# Fitting a minibinder to a polyketide cyclase / dehydrase family protein

An arginine on a target helix is the most distinctive residue of this site, offering both a charged tip and a long aliphatic stem. The target is a Nocardiaceae protein, or possibly one domain of it, annotated as polyketide cyclase / dehydrase and lipid transport. The binder is an 85-residue miniprotein.

Target sequence: MIRTVHAEMVFPFDPDQTWDFFFADQGQHLVNLSKQVAAVRDYHIRADGTPRYSMDLRIGPLTVSGTSDYTVFDRPRRTVNAVLSEPFGGVYEMRFEPVVLGTRVSTEWTVEATTHLGGLLLPMVAPLLARALRADLVTIARRACKESLCGP

Starting binder: MSKREELQALLAELMELAKKRNKLGEGKKPPVVIVMGVDPKGRINVQFYDSDDDDEPIVRFSGTEEEALKKGIAYLKEEIAELEA

Backbone model:
């Protein structure tokens, strides 16, 4: 069973600046700010310049362990990472598109159930994941604006 | 002036007013931050958050890009007037 969840937001910065709010510190910044990530292990940059790590994810009442392995890391435009986990996995994509008011950041997770139980839960979990994607965008947006509007 | 340039000028004004409001509010009230969302119909909303509270916006203004920006500008002008009084 597959569900696609999506969130988007407009950041009042150009794509290079916006990317750096998400992926500063070689991508570790976003992982540290995400409310869905309960733990991170073995965060490293592979020889091709892409991040890889293991993590514990909060998905509603569940905490699941898995890995994130980037297959596209194309600053300042796009990332794609494979999420390998039970009972859910799939492909996570983020896009940074220039628009009149700055940058439209779009996130999309194509979630695939990897177990029978995951298949039963996915319809209930998908709305929670959509909310979580938006919450991560809000968190980064608020920090980006705070750095711009509230500095010394 | 093109429509693009007009919208960018409104955004620049919004950001400058937010900075001024936050400077005047030092020691009196929490700073605000601006978040821009997009609804399913593609309309922009301008949301103001307390910098210390990430659960709910203080206020939200919706409409076309121009309408939402102008409403946000008006909100900040009222806040500034209150702080300068």
């Amino acid at each position: 069973m597959i569900r696609t969840v999506h969130a988007e937001m407009v950041f009042p910065f150009d794509p290079d600046q916006t990317w750096d709010f998400f992926f500063a510190d070689q991508g570790q910044h976003l992982v540290n700010l995400s409310k869905q990530v309960a733990a991170v292990r073995d965060y490293h940059i592979r020889a091709d310049g892409t991040p890889r790590y293991s993590m514990d994810l909060r998905i509603g009442p569940l905490t699941v362990s898995g890995t994130s392995d980037y297959t596209v890391f194309d600053r300042p435009r796009r990332t794609v990472n494979a999420v390998l986990s039970e009972p859910f996995g799939g492909v996570y994509e983020m896009r940074f598109e220039p628009v009149v008011l700055g940058t439209r950041v779009s996130t999309e997770w194509t979630v695939e159930a990897t177990t029978h139980l995951g298949g039963l839960l996915l319809p209930m979990v998908a709305p929670l994941l959509a909310r979580a994607l938006r919450a991560d965008l809000v968190t980064i947006a608020r920090r980006a604006c705070k750095e711009s509007l509230c500095g010394p | 002036m093109s429509k693009r340039e007009e919208l960018q000028a409104l955004l620049a004004e919004l950001m400058e007013l937010a900075k001024k409001r936050n400077k005047l509010g030092e020691g009196k009230k929490p700073p605000v931050v601006i978040v821009m969302g997009v609804d399913p119909k593609g309309r922009i909303n301008v949301q103001f958050y307390d910098s210390d509270d990430d659960d709910e916006p203080i206020v939200r203004f919706s409409g076309t890009e121009e309408e939402a920006l102008k409403k946000g500008i008006a909100y900040l002008k009222e806040e500034i007037a209150e702080l300068e009084a």

All structures and binding effects here are computational predictions, not measurements.

That arginine is the target's R142. In the starting model, the binder's first strand lies beside it and an acidic binder loop approaches its charge. The binder's M36 pairs with a target strand at V10, while its first helix runs past the target's V100, L101, P12 and L149. Each mutant is made from the current lead, initially the starting design, and compared with it.

## Around the target's L101 and strand edge

The L69H mutant is predicted to bind the target far worse. L69, in the binder's second helix, rests against the target's L101, whereas histidine hardly reaches it. Meanwhile, a backbone hydrogen bond to the target's R142 passes from the binder's D50 to D52. A flat, polar ring is probably a poor partner for an aliphatic patch.

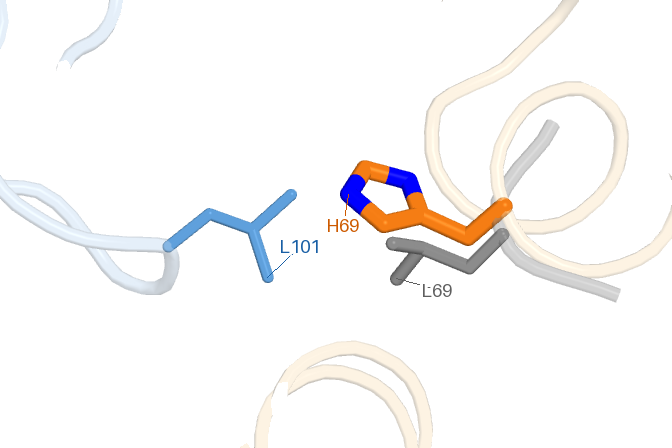
L69H near the target's L101, with the old side chain in gray, the new one in orange and target residues in blue. Dashes in these pictures mark polar contacts in a single prediction; the text goes by what most predictions agree on, which may be fewer bonds.

For M36V, the computed result is a large loss of binding relative to the current lead. Methionine in this binder loop spreads across the target's V10, P12 and L101. Valine keeps the backbone hydrogen bond and contact with V10 but reaches neither of the others. Backbone pairing alone seems insufficient without a side chain long enough to cover the neighboring hydrophobic surface.

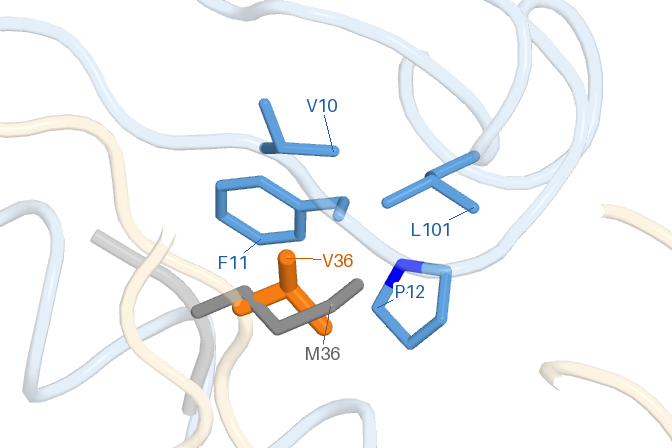
M36V with the target's V10, F11, P12 and L101.

## Along the target's helix

P31Y classifies as roughly affinity-neutral in the prediction. Proline in this binder loop touches the target's C150, and tyrosine does the same. The larger ring finds no additional partner, which suggests a tolerant position at the rim. Proline stays.

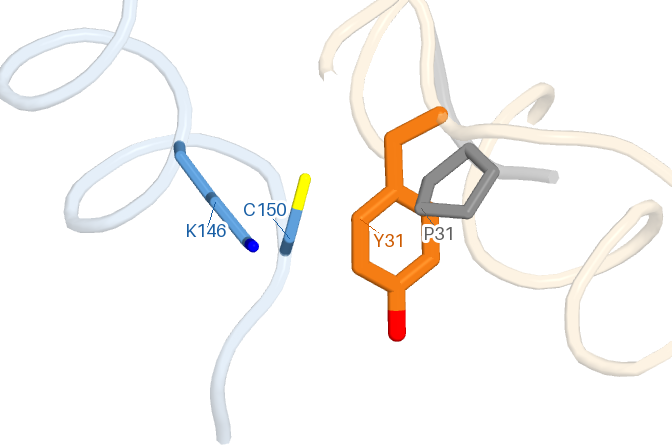
P31Y beside the target's K146 and C150.

With V35L, predicted binding goes down. V35, on the binder's first strand, bridges the target's M9 and A141; leucine keeps A141 but trades M9 for R142. The binder's S51 loses its backbone hydrogen bond to R142, although its Q8 and N22 gain contacts with the target's V100 and L149, respectively. Valine's compact, strand-favoring shape may simply fit better between the target's strand and helix.

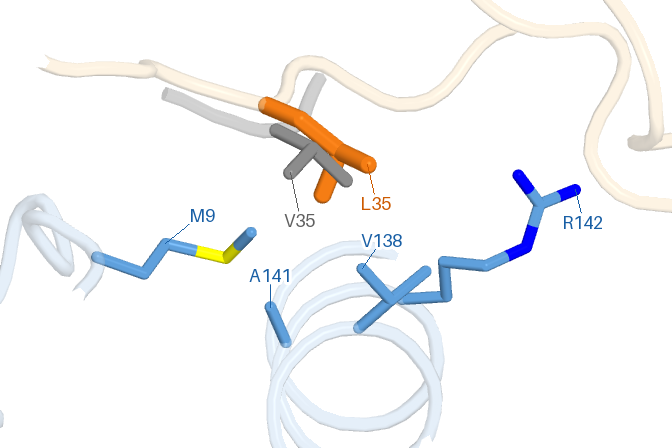
V35L among the target's M9, V138, A141 and R142.

The A18M mutant looks like a better binder in the model and becomes the current lead. Alanine in the binder's first helix reaches only the target's L149, while methionine extends to C145 as well. The binder's V38 gains the target's M9, though its M15 and P31 let go of L149 and C150. A flexible, nonpolar chain plausibly fills space that alanine leaves empty.

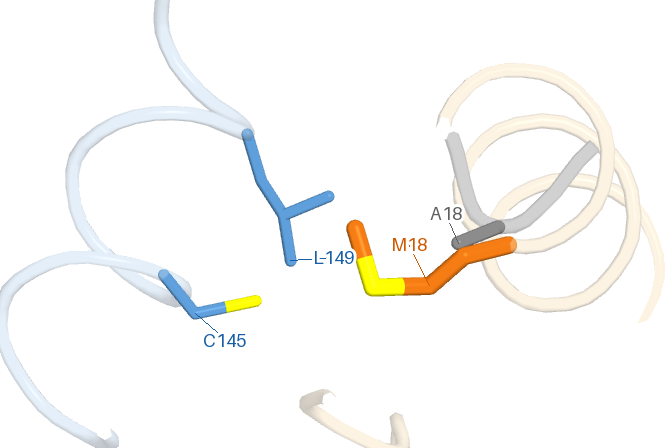
A18M against the target's C145 and L149.

The D54E mutant is expected to bind worse. In the current lead, the binder's D54 forms a salt bridge with the target's K35. Glutamate instead makes a backbone hydrogen bond to R142, and the neighboring D55 takes over K35. The binder's M18 also loses the target's C145, and its V38 loses M9. Since the charge is unchanged, the extra methylene probably upsets the loop's placement.

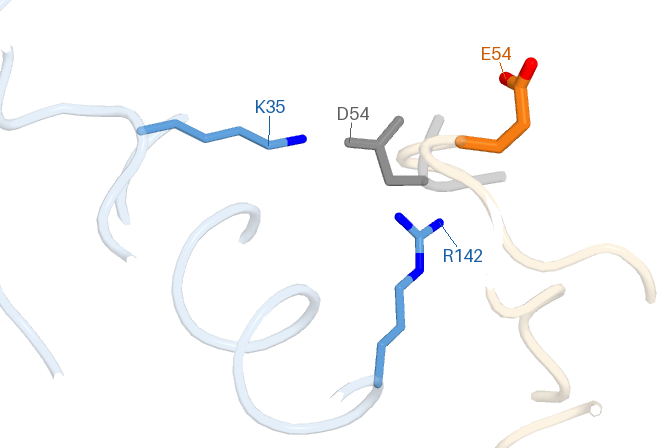
D54E with the target's K35 and R142.

## The binder's first helix

For Q8F, the prediction is a large loss against the current lead. The binder's glutamine hydrogen-bonds to the backbone of the target's V100, which phenylalanine's side chain cannot do. The mutant cannot be placed on the target with confidence, so its contacts are unknown. Losing a polar anchor is a plausible cause, as is the ring's bulk.

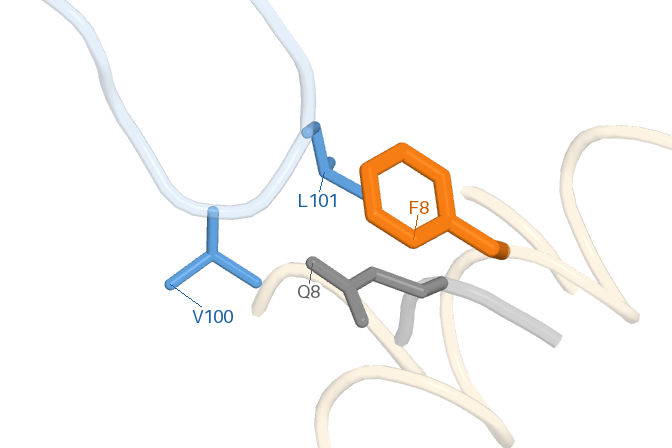
Q8F near the target's V100 and L101.

L7I falls into the strongly affinity-reducing class, as computed. The binder's leucine lies against the target's V100; isoleucine keeps that contact and adds L101, which the binder's I44 now touches too. However, the neighboring Q8 loses its hydrogen bond to V100, and the binder's V38 leaves the target's M9. Branching close to the backbone may nudge the helix out of position, at a cost the added contacts cannot repay.

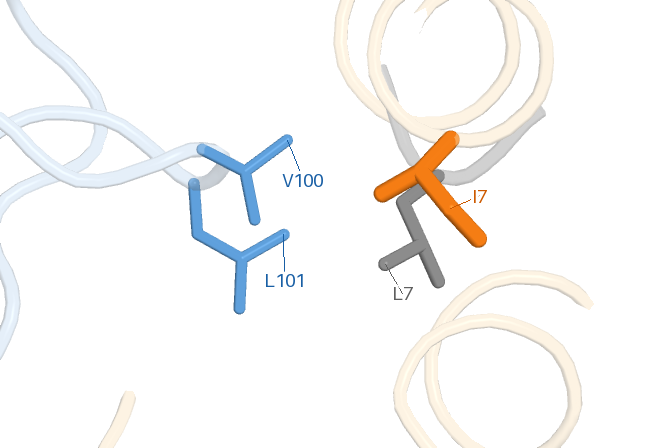
L7I next to the target's V100 and L101.

With K19E, modelled binding drops sharply. Both lysine and glutamate at this binder position touch the target's L149, and the only contact lost is between the binder's V38 and the target's M9. That hardly explains so large an effect. The charge reversal may matter, but no salt bridge with the target is broken.

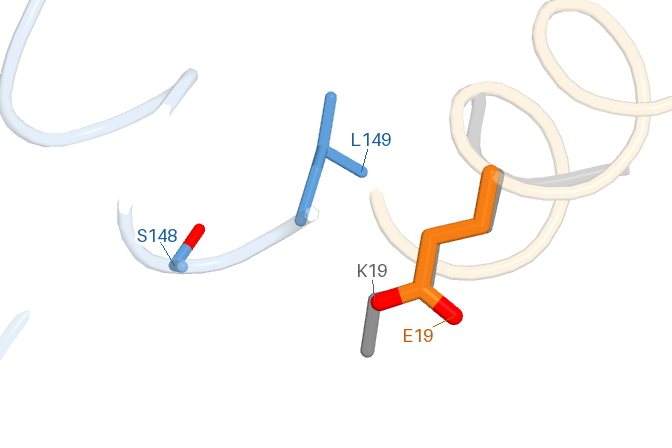
K19E alongside the target's S148 and L149.

## The binder's first strand and nearby loops

V33A looks like neither a better nor a worse binder in the prediction. On the binder's first strand, valine contacts the target's R142, C145 and K146, and alanine keeps the first two. The binder shifts, with its M18, V35 and V38 losing the target's L149, A141 and E8, respectively. The contacts do not explain why this costs so little. Valine is retained.

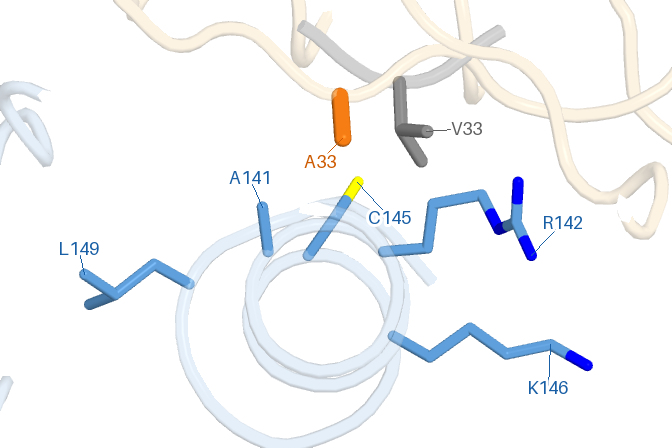
V33A among the target's A141, R142, C145, K146 and L149.

The S51A mutant is predicted to bind better and takes over as the current lead. Serine in this binder loop makes a backbone hydrogen bond to the target's R142, whereas alanine is seen leaning on K146. A methyl group may suit the lysine's aliphatic stem better than a hydroxyl that must shed water. The backbone bond needs no serine side chain, and it reappears in later models carrying A51.

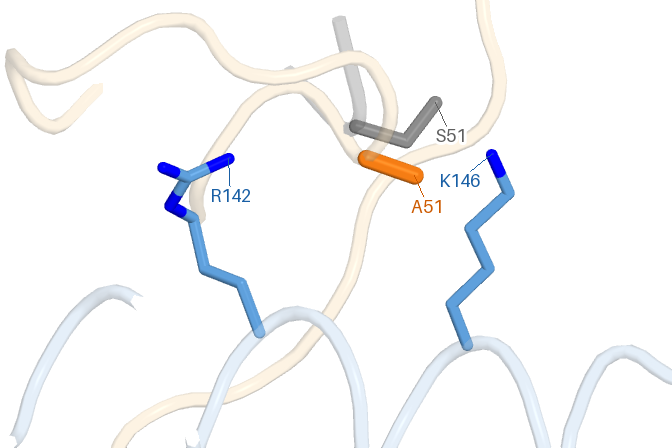
S51A with the target's R142 and K146.

For G37P, the computed result is a gain in binding, so the current lead now carries A18M/G37P/S51A. The binder's glycine has no consistent target contact, but proline settles against the target's M9. The binder's V38 gains a backbone hydrogen bond with the target's E8, and its D54 gains a salt bridge with R142, although its M36 loses L101. Proline probably stiffens the loop in a shape that extends pairing with the target's strand.

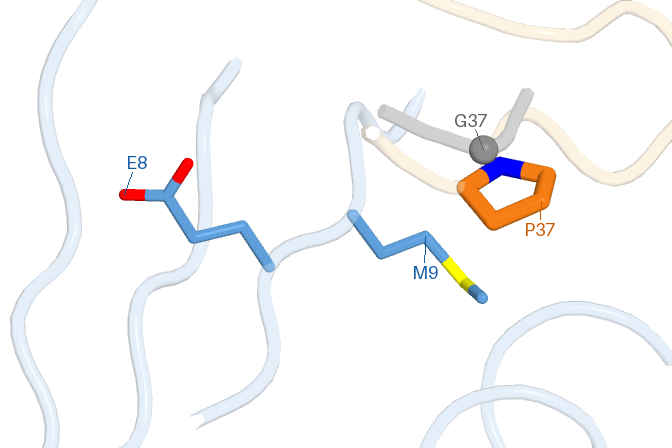
G37P beside the target's E8 and M9.

## The binder's helix, strand and acidic loop facing the target's helix

M18Y is classed by the prediction as strongly affinity-reducing. Like methionine, the binder's tyrosine touches the target's C145, and it even hydrogen-bonds to that residue's backbone. But the binder's K19 loses the target's L149, and its D54 loses both T139 and the R142 salt bridge; its D50 gains a backbone bond to R142. The space seems to reward something longer than alanine without accommodating a broad, rigid ring.

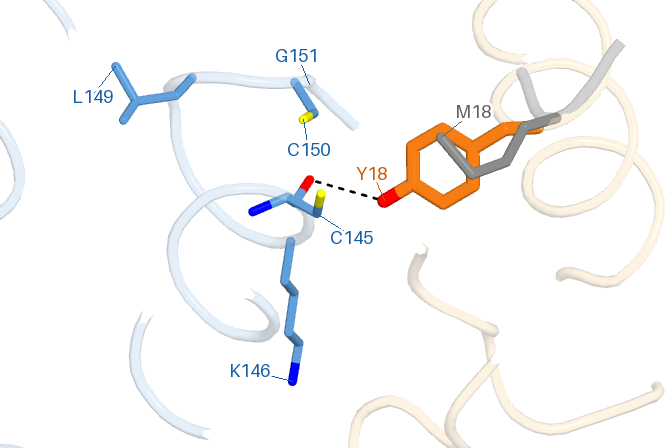
M18Y with the target's C145, K146, L149, C150 and G151.

With G25A, predicted binding stays about where it was. Neither residue at this position in the binder's first helix makes lasting contact with the target, and the only change is that the binder's V35 loses the target's R142. Alanine generally favors helices, but that brings no evident benefit here, and glycine remains.

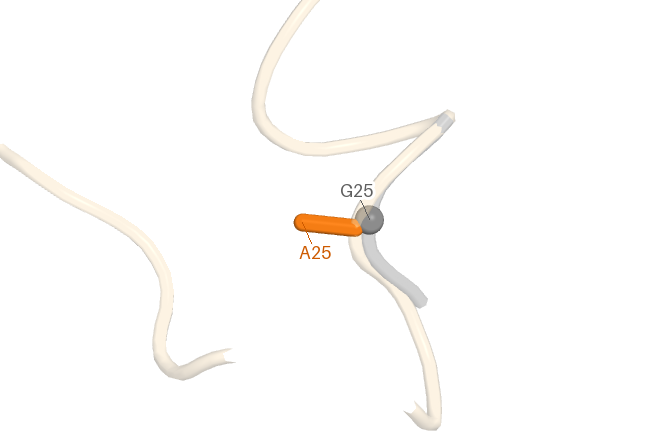
G25A, with no target residue near enough to be drawn.

The D54L mutant looks like a worse binder in the model. By now the binder's aspartate forms salt bridges with the target's K35 and R142 and a hydrogen bond with T139. Leucine manages only a backbone hydrogen bond to R142, while the binder's A51 loses its own. Together with D54E, this suggests that the position needs both the negative charge and aspartate's short reach.

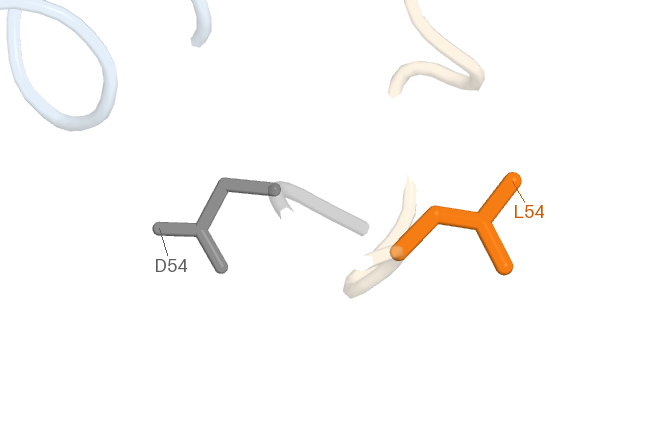
D54L, with the old binder laid onto the new pose and no target residue near enough to be drawn.

The V33I mutant is expected to bind far worse. Isoleucine keeps valine's contacts with the target's R142 and C145 but loses K146. The binder's V35, P37 and D54 also lose their links to the target's R142, M9 and T139, respectively. Alanine gives up K146 too without a clear penalty, so crowding is the likelier cause: one extra carbon may lever the binder away.

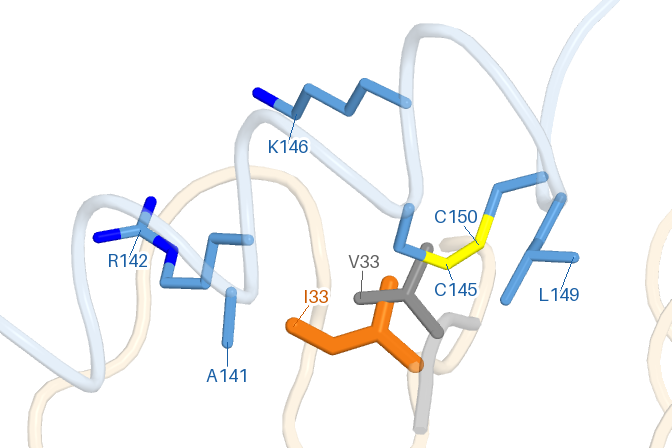
V33I among the target's A141, R142, C145, K146, L149 and C150.

For D52E, the predicted binding is on a par with the current lead. Either acid in this binder loop forms a salt bridge with the target's K146. Glutamate also lies along the lysine, while the binder's P37 loses the target's M9. Length appears to matter less here than at binder position 54, and aspartate is kept.

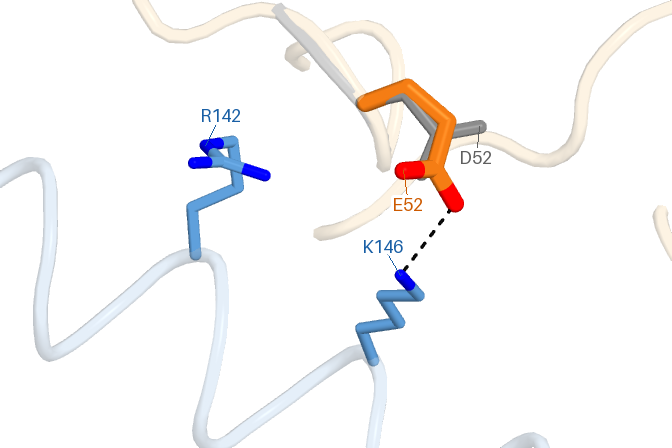
D52E near the target's R142 and K146.

## The assembled interface

The best design overall is A18M/G37P/S51A. It is predicted to bind far better than the starting design, and its interface is modelled with confidence.

Final binder: MSKREELQALLAELMELMKKRNKLGEGKKPPVVIVMPVDPKGRINVQFYDADDDDEPIVRFSGTEEEALKKGIAYLKEEIAELEA

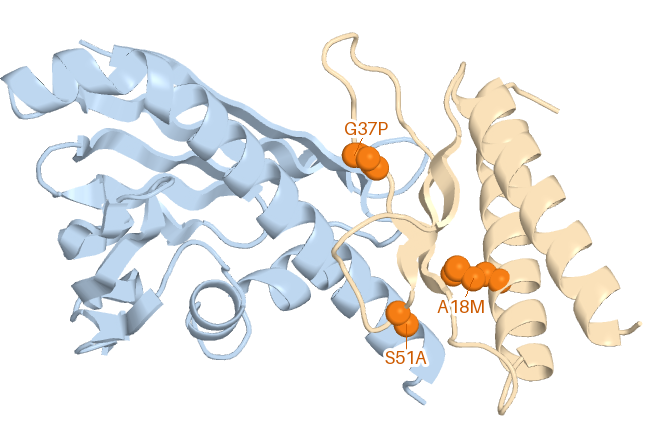
The final complex, with the target in pale blue, the binder in pale orange and the side chains that differ from the start as orange spheres.

Around the target's V100, L101 and P12, the predictions favor nonpolar side chains of the right shape: leucine at binder positions 7 and 69 and a long methionine at 36, with Q8 hydrogen-bonding to the V100 backbone. Along the target's E8, M9 and V10, they favor backbone pairing through the binder's M36 and V38, with proline between them.

Against the target's helix, they favor a flexible methionine at binder position 18, lysine at 19, valine at 35, nothing larger than valine at 33 and alanine at 51. The target's K35, T139 and R142 are best met by aspartate at binder position 54, while K146 accepts either acid at 52. Binder positions 25 and 31 tolerate the mutations tried.

The changes to avoid, by these predictions, are aromatic rings at binder positions 8, 18 and 69, isoleucine at 7 or 33, leucine at 35, a shorter chain at 36, charge reversal at 19, and a longer or uncharged residue at 54. A new local contact deserves caution whenever it displaces the hydrogen bonds and salt bridges around it.